Fitting a minibinder to a phosphotransferase EIIA surface

A site that mixes exposed hydrocarbon with charges of both signs poses a double problem: a binder must cover the nonpolar side chains without stranding the charged ones away from water or a partner. The target here, the phosphoenolpyruvate-dependent sugar phosphotransferase system EIIA 2 protein from Anaerostipes, presented such a site to a 74-residue minibinder. Every structure and binding effect described was predicted by computation, not measured.

Target sequence: MSKIDIQTVMPQIMGYQITGTERDDVLTEMADFLASMGMVKPTYAKAVIDRENIYPTGICTEPYPVAIPHCERDGVLKTAILVGQTRNNGITFQRIDDTDLNVDAKVIFMLAVDTNQGQLEVISKLMDVIQDEKVVEEIVHAKTCEMIKEIVTNAFMNG

Starting binder sequence: MLKFKRNGKKINLTLLILLIELVIAIFEAKDRGEDTSGLEELFIILKGELTEDDRELFEEKFEKYKEYYKKKKQ

Modelled complex:
């Protein structure tokens, strides 16, 4: 644990209110948004979907499940975390720990990290963030993309 | 550390995810012809922190990811 350099990587954190209802549509919607912001290449959606099919990222957290879709850094131009708030009952993802099980993810964290060291650091920090039930609760009930951004940014800085 | 029960056993999901991402970094470095000895040493150390139950799950995920990466290169 102590040998990994976990000195801060300062990702651009963005809040997003998801409109799609199916996993691949949502992954495309979010990846295309990141591409429109100059964070990833246009091919990123396909890369994330392909990886999700092989190594799913659904996590059965409390009080609401989440997902952390990501892929190799090849399509990443700038480090970003896009925090997607879902509607209604969430978006179905297979669980990372057992692909025979699903969760309906209420929050989707799309990770785009431009270095291998930074990716390890971001994922480690994110795992701490999603363990905080208050943070997940606040994201699910946030009223604006800016509120989502502020919640996650504060959790990253304080964690 | 984020932990789950799977088949009545606790797993260290944080460590599992970090190990998978380290494998990706090693594959990418090999593809670029870069030295991987430091990354491989870190991999051995972190893998040694797995419990026996976590190791079984990691090996299952690792084999699946190797197949994915081989296919991507074709």
């Amino acid at each position: 644990m102590s040998k990994i350099d976990i000195q801060t990587v300062m990702p651009q954190i963005m809040g997003y209110q998801i409109t799609g209802t199916e996993r691949d549509d949502v992954l495309t919607e979010m990846a295309d948004f990141l591409a429109s912001m100059g964070m990833v290449k246009p091919t990123y959606a396909k890369a994330v979907i392909d990886r999700e099919n092989i190594y799913p990222t659904g996590i059965c957290t409390e009080p609401y499940p989440v997902a952390i879709p990501h892929c190799e850094r090849d399509g990443v131009l700038k480090t970003a975390i896009l925090v997607g708030q879902t509607r209604n009952n969430g978006i179905t993802f297979q669980r990372i720990d057992d692909t025979d099980l699903n969760v309906d993810a209420k929050v989707i964290f799309m990770l785009a990290v431009d270095t291998n060291q930074g990716q390890l650091e971001v994922i480690s920090k994110l795992m701490d963030v999603i363990q905080d039930e208050k943070v997940v609760e606040e994201i699910v009930h946030a009223k604006t993309c800016e509120m989502i951004k502020e919640i996650v940014t504060n959790a990253f800085m304080n964690g | 550390m984020l932990k789950f029960k799977r088949n009545g056993k606790k797993i260290n999901l944080t460590l599992l995810i970090l190990l998978i991402e380290l494998v990706i970094a090693i594959f990418e470095a090999k593809d670029r012809g870069e030295d991987t000895s430091g990354l491989e040493e870190l991999f051995i150390i972190l893998k040694g922190e797995l419990t026996e139950d976590d190791r079984e799950l990691f090996e299952e995920k690792f084999e699946k990811y190797k197949e994915y990466y081989k296919k991507k290169k074709q």

The binder met the target mainly through its first and third helices and its N-terminal loop and strand. Each design was built on the best so far, called the reference, and compared with it. Substitutions were carried forward only when a design became the reference.

Introduced into the binder, L16K and L18Y gave a predicted affinity that was conserved. Position 16 had no steady contact in either form. Y18 kept the leucine's packing against target L120 and S124 and reached I123, but the pose shifted and no net advantage emerged.

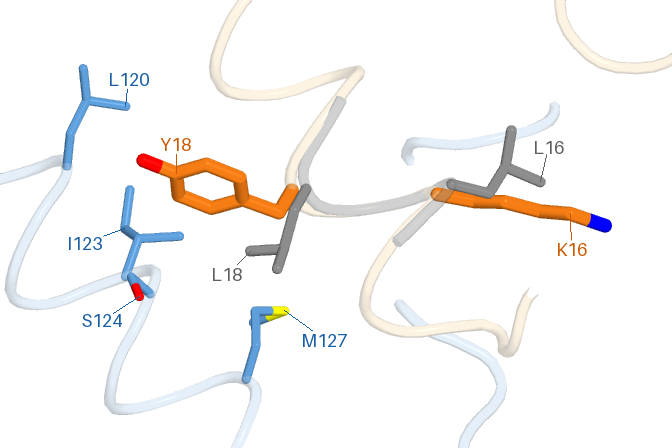
L18Y and L16K near target L120, I123, S124 and M127, with the old binder laid onto the new pose, old side chains gray, new ones orange and target residues blue. In every panel, a dashed line is a polar contact in that particular model; a bond that most other predictions lack is treated as absent in the text.

Versus the reference, the L2F, E28D, K64Q variant was predicted to be the stronger binder, and it became the new reference. F2 gave up target I130 but reached I59, T61 and M127. The shorter D28 kept the salt bridge to target R73 and added a hydrogen bond to N116, while Q64 only grazed target I54 and Y55. Either the aromatic packing or the hydrogen bond could have supplied the gain.

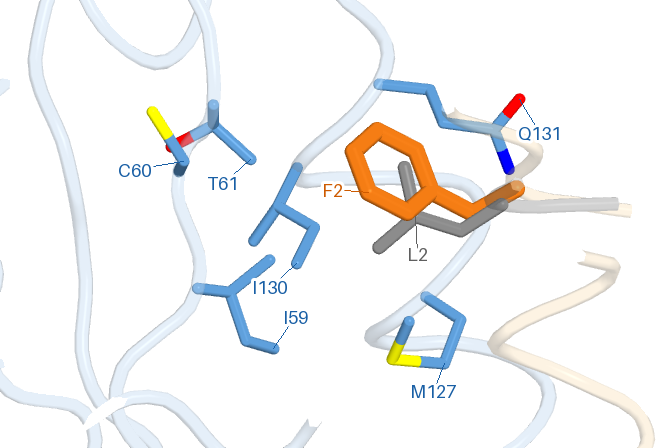
L2F beside target I59, T61, M127, I130 and Q131.

Taken together, F2Y, D28Q and Q64F appeared in the model to disfavor binding. Y2 lost target I59, and neutral Q28 exchanged its bonds to target R73 and N116 for a hydrogen bond to E72. F64 rested against target I54, apparently without making up for these losses.

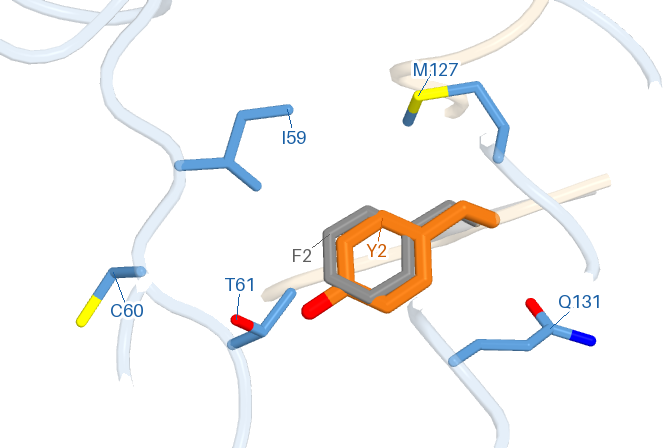
F2Y beside target I59, T61, M127 and Q131.

The F4K, E21W mutant was expected to bind far less avidly than the reference. Binder E21 had formed a salt bridge with target R51 and a hydrogen bond with H70; tryptophan lay against H70, Q119 and I123 but made neither bond. K4 also loosened the contact with target D97. Loss of the carboxylate was a plausible cause, though not an isolated one.

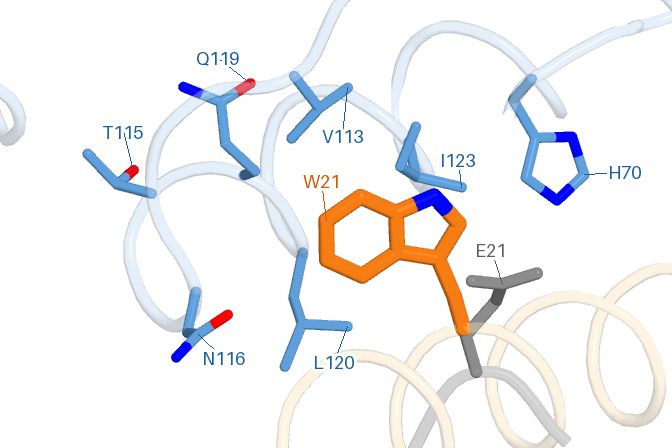
E21W among target H70, N116, Q119 and I123.

In the L22R, K61S variant, the modelled interaction was greatly weakened. R22 still lay against target L120, but placed a charge beside a nonpolar group. Binder K61 had donated a hydrogen bond to the backbone of target I96, which serine, touching only Y55, was presumably too short to reach.

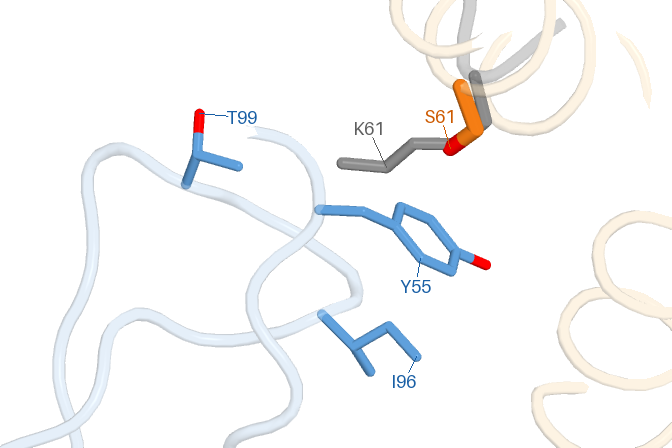
K61S near target Y55, I96 and T99.

Once the binder acquired I20V and E34F, the complex was predicted to be less stable. V20 preserved the contact with target Y55, whereas F34 merely brushed target R73, the glutamate's salt-bridge partner. The lost charge pair offered the more visible explanation.

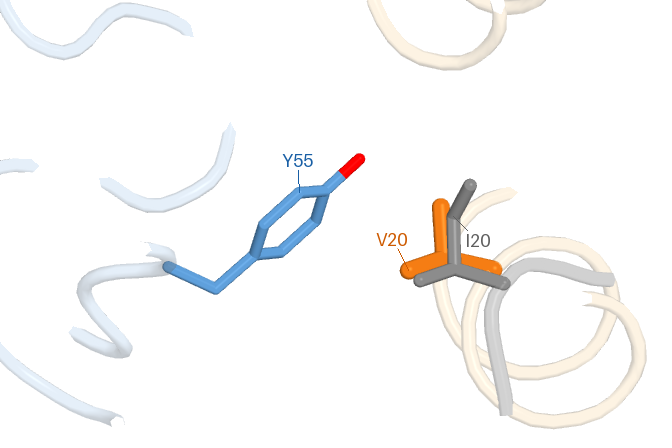
I20V beside target Y55.

Introducing L18W, D28N and E49I compromised the computed affinity. W18 kept its packing and added a hydrogen bond to the backbone of target L120, and I49 gave up only a marginal contact. N28, similar to aspartate in size but uncharged, lost the bonds to target R73 and N116, again suggesting that an acid suited this position.

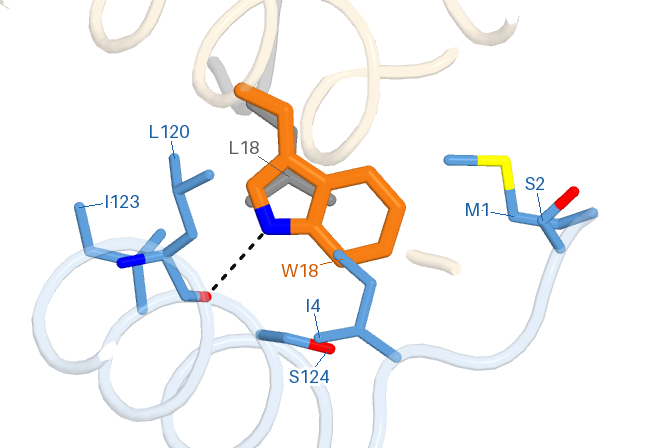
L18W near target L120, I123 and S124.

Against the reference, the I17Y, E34W variant was predicted to be much the weaker binder. No reliable pose emerged, so new contacts could not explain the result. Binder I17 had lain against target I96 and M127, and binder E34 had paired with target R73; crowding at the first site and loss of charge at the second were both possible.

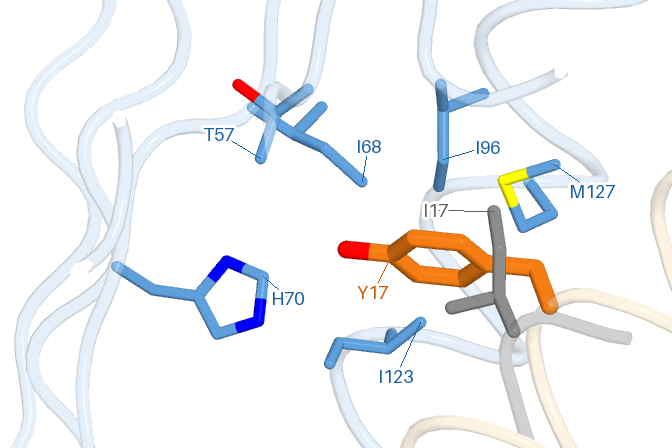
I17Y with target I68, H70, I96 and M127.

Taken on its own, I17M appeared binding-neutral in the calculation. The flexible methionine retained target I96 and M127 and extended to I68 and I123. Touching more of this nonpolar patch brought no evident benefit, perhaps because ordering a flexible chain has a cost.

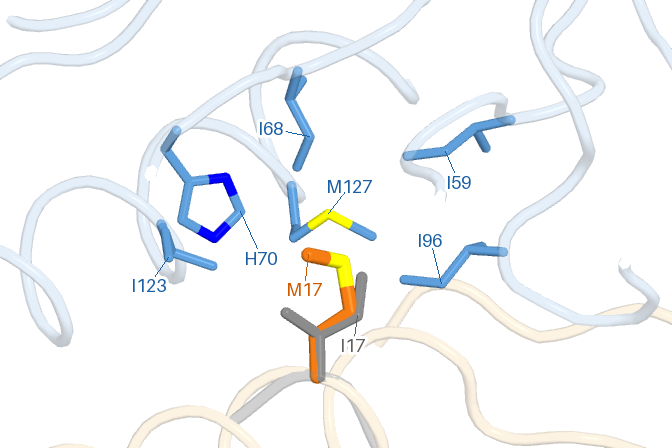
I17M among target I68, I96, I123 and M127.

The M1Q, T14W, L57Y mutant was expected to bind much less avidly than the reference. Q1 left target M1, W14 stayed on target M127, and Y57 gained hydrogen bonds to the backbone of target D97 and D98. However, binder F2 and L13 both lost target M127, suggesting that the bulky indole displaced its neighbors.

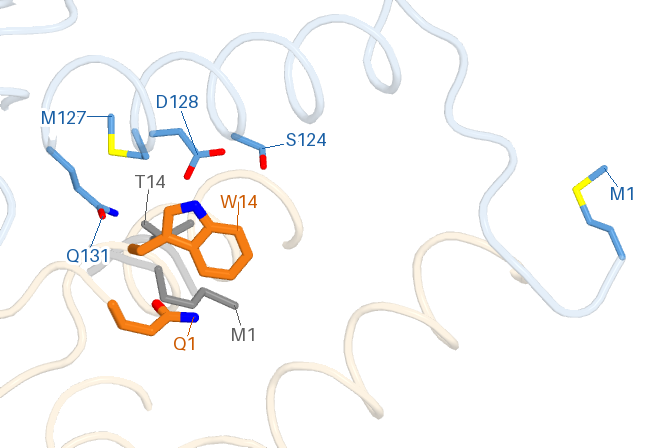
T14W and M1Q near target M1, S124, M127 and Q131.

In the M1Q, R32M variant, the predicted interaction was preserved. Binder R32 had paired with target D74 while lying near the like charge of R73, so methionine removed an attraction and a repulsion together. Q1 again only skimmed target Q131, and its tolerance here pointed to T14W or L57Y as the source of the preceding loss.

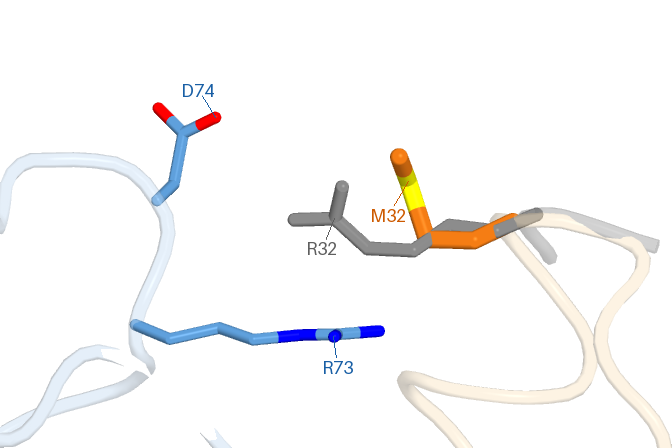
R32M beside target R73 and D74.

With I24M, A29K and R32E in the binder, the complex was computed to be less stable. E32 paired with target R73 but now lay near D74, exchanging one repulsion for another. M24 and K29 scarcely touched target E72 and N116, respectively. Binder D28 and K61 also lost their hydrogen bonds to target N116 and Y55, so the damage may have been indirect.

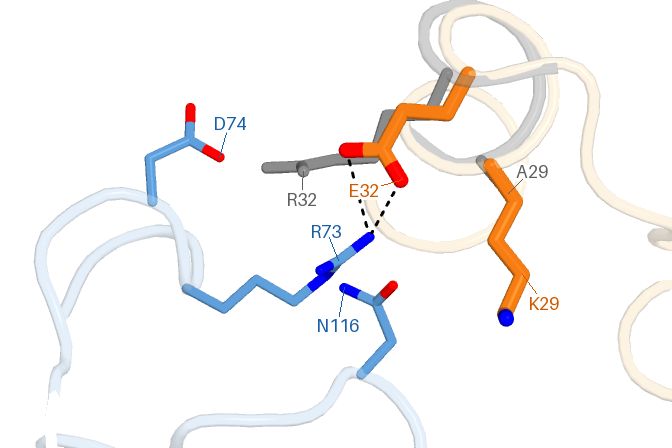
R32E and A29K near target R73, D74 and N116.

Introduced alone, Q64M left the predicted affinity about the same. Methionine settled against target Y55, which glutamine had only grazed, suggesting that firmer contact here mattered little.

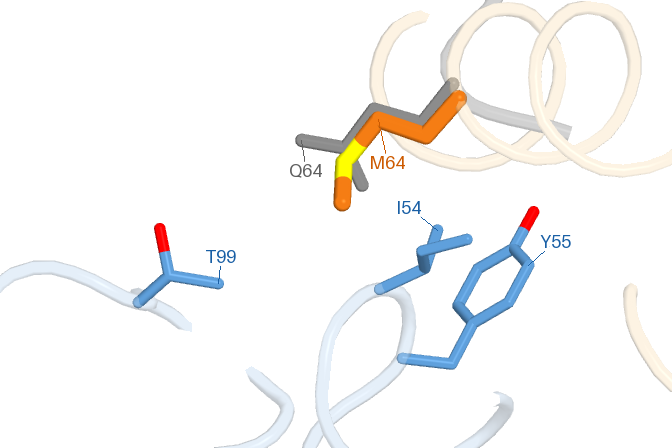
Q64M near target I54, Y55 and T99.

Versus the reference, the E21Y, D28S variant was modelled as a far weaker binder. Y21 packed broadly and hydrogen-bonded to target N116 and Q119, while S28 hardly reached the target. Both salt bridges, to target R51 and R73, were gone from these positions, and neutral contacts apparently could not replace them.

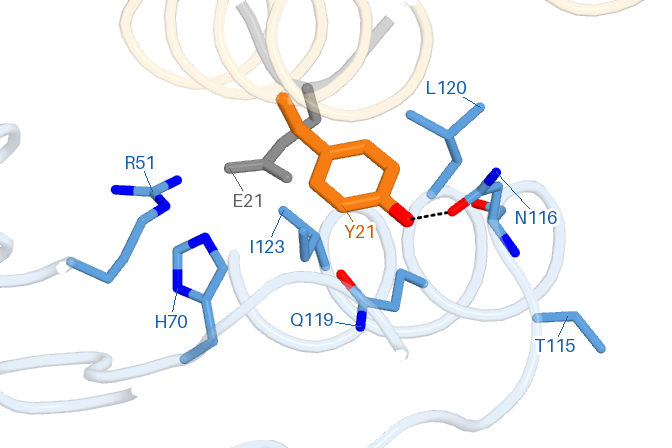
E21Y among target R51, H70, N116 and Q119.

Taken on its own, I24A appeared to favor binding in the model, and this design became the reference. Isoleucine had pressed against target E72, which alanine scarcely reached. Binder Y65 now hydrogen-bonded to that glutamate, and binder K61 and Y68 gained packing against target Y55 and R51, respectively. Removing hydrocarbon bulk beside a carboxylate may have let the third helix seat better.

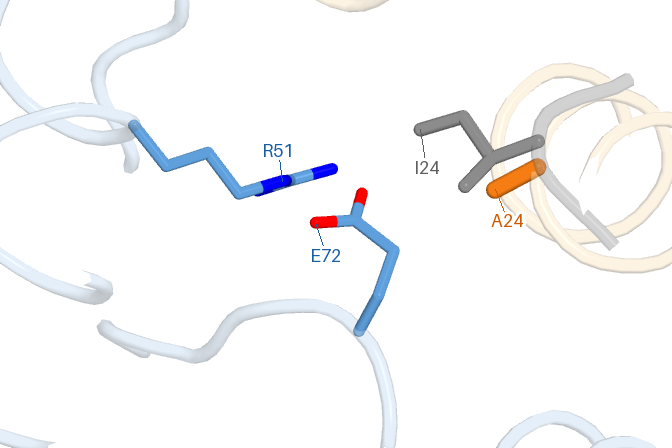
I24A near target R51 and E72.

The K61R mutant was expected to bind about as avidly as the reference. Arginine kept the contact with target Y55 and the hydrogen bond to the I96 backbone, adding another to that of D97. Either long, positively charged donor seemed sufficient.

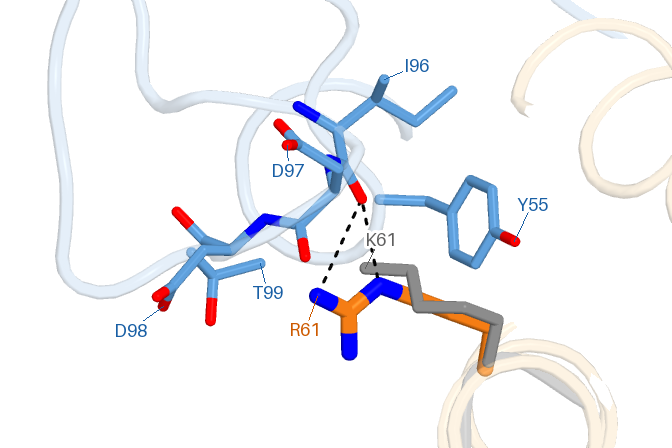
K61R near target Y55, I96 and D97.

In the I17V, L22H variant, the predicted interaction was strengthened, and both substitutions entered the reference. V17 kept target M127 but lost I96, while H22 lay against target L120 as leucine had. The contacts did not explain the gain.

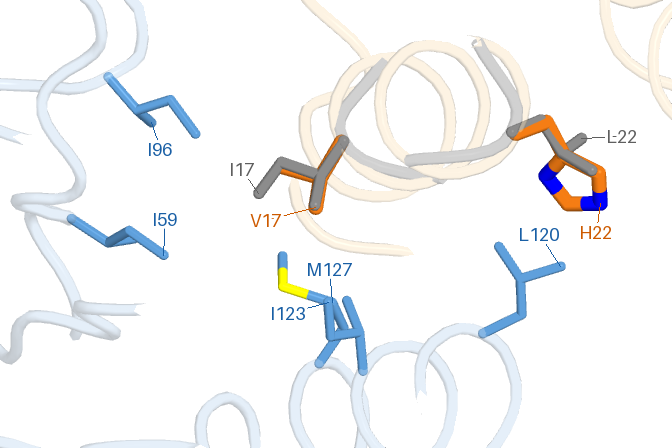
I17V and L22H near target I96, L120, I123 and M127.

Once the binder acquired F2L and F4I, the complex was predicted to be more stable, and this design became the reference. The restored L2 gave up target I59 but gained M127 and I130. I4 kept target D97 while losing I59 and C60, and binder R6 gained a salt bridge to that aspartate. The smaller side chains may have fitted better together, although neither was tested alone.

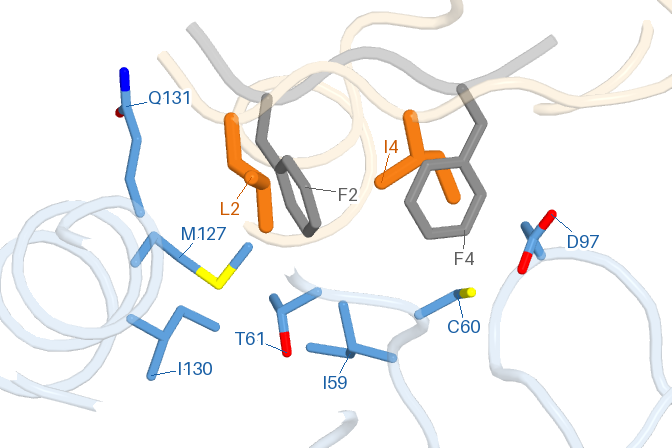
F2L and F4I near target I59, C60, D97, M127 and I130.

Introduced into the binder, I4V, A25L and E34M severely compromised the predicted affinity. V4 made only glancing contacts, binder R6 lost its salt bridge to target D97, and M34 no longer engaged target R73. L25 reached target L120 as well as N116, possibly crowding the helix. Any of the three could have contributed.

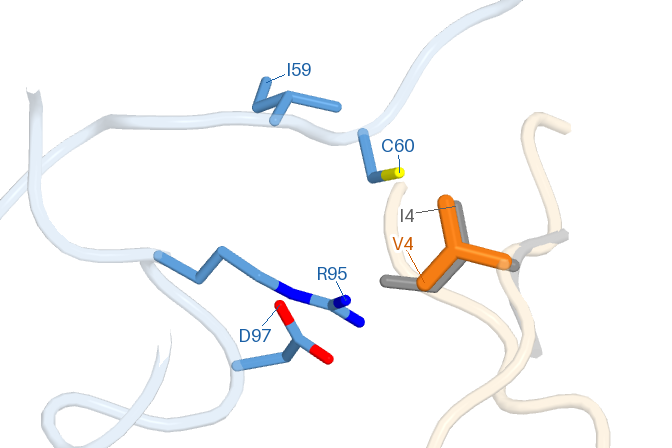
I4V near target I59, C60, R95 and D97.

The best design was therefore the one completed by F2L and F4I. It differed from the start by F4I, I17V, L22H, I24A, E28D and K64Q, had a confidently modelled interface, and was predicted to bind far better than the starting binder.

Final binder sequence: MLKIKRNGKKINLTLLVLLIEHVAAIFDAKDRGEDTSGLEELFIILKGELTEDDRELFEEKFEQYKEYYKKKKQ

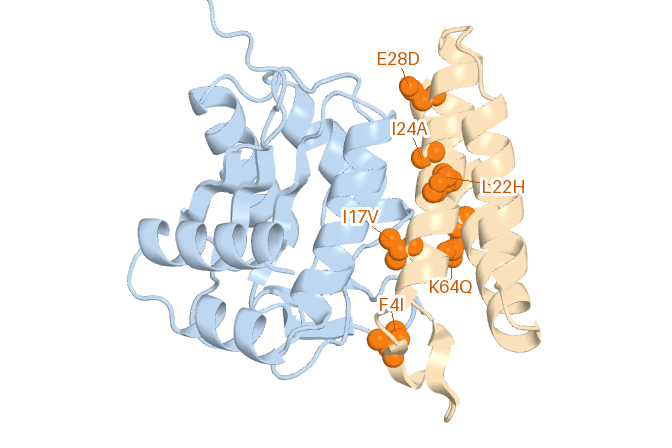
The final complex, with the target pale blue, the binder pale orange and side chains that differ from the start as orange spheres.

Against this target, the predictions favored moderately sized nonpolar side chains flanked by well-placed charges. Binder L2, L13, T14, V17 and L18 covered the patch around target M127 and I123, with binder I4 against target D97, I20 against target Y55 and H22 against target L120. Acids were favored at binder position 21, facing target R51 and H70, and at 28 and 34, facing target R73. Every design that removed one fared worse, though always alongside other substitutions. Long basic side chains at binder positions 6 and 61 reached the target backbone at D97 and I96, while binder Y65 and Y68 hydrogen-bonded to target E72.

The clearest single preference was for a small residue, alanine, at binder position 24. With less certainty, the predictions argued against large aromatics at 14, 17 and 21, extra bulk at 25 and a short side chain at 61. They favored keeping the acidic partners of the target's arginines and leaving the helices room to settle over simply adding contacts.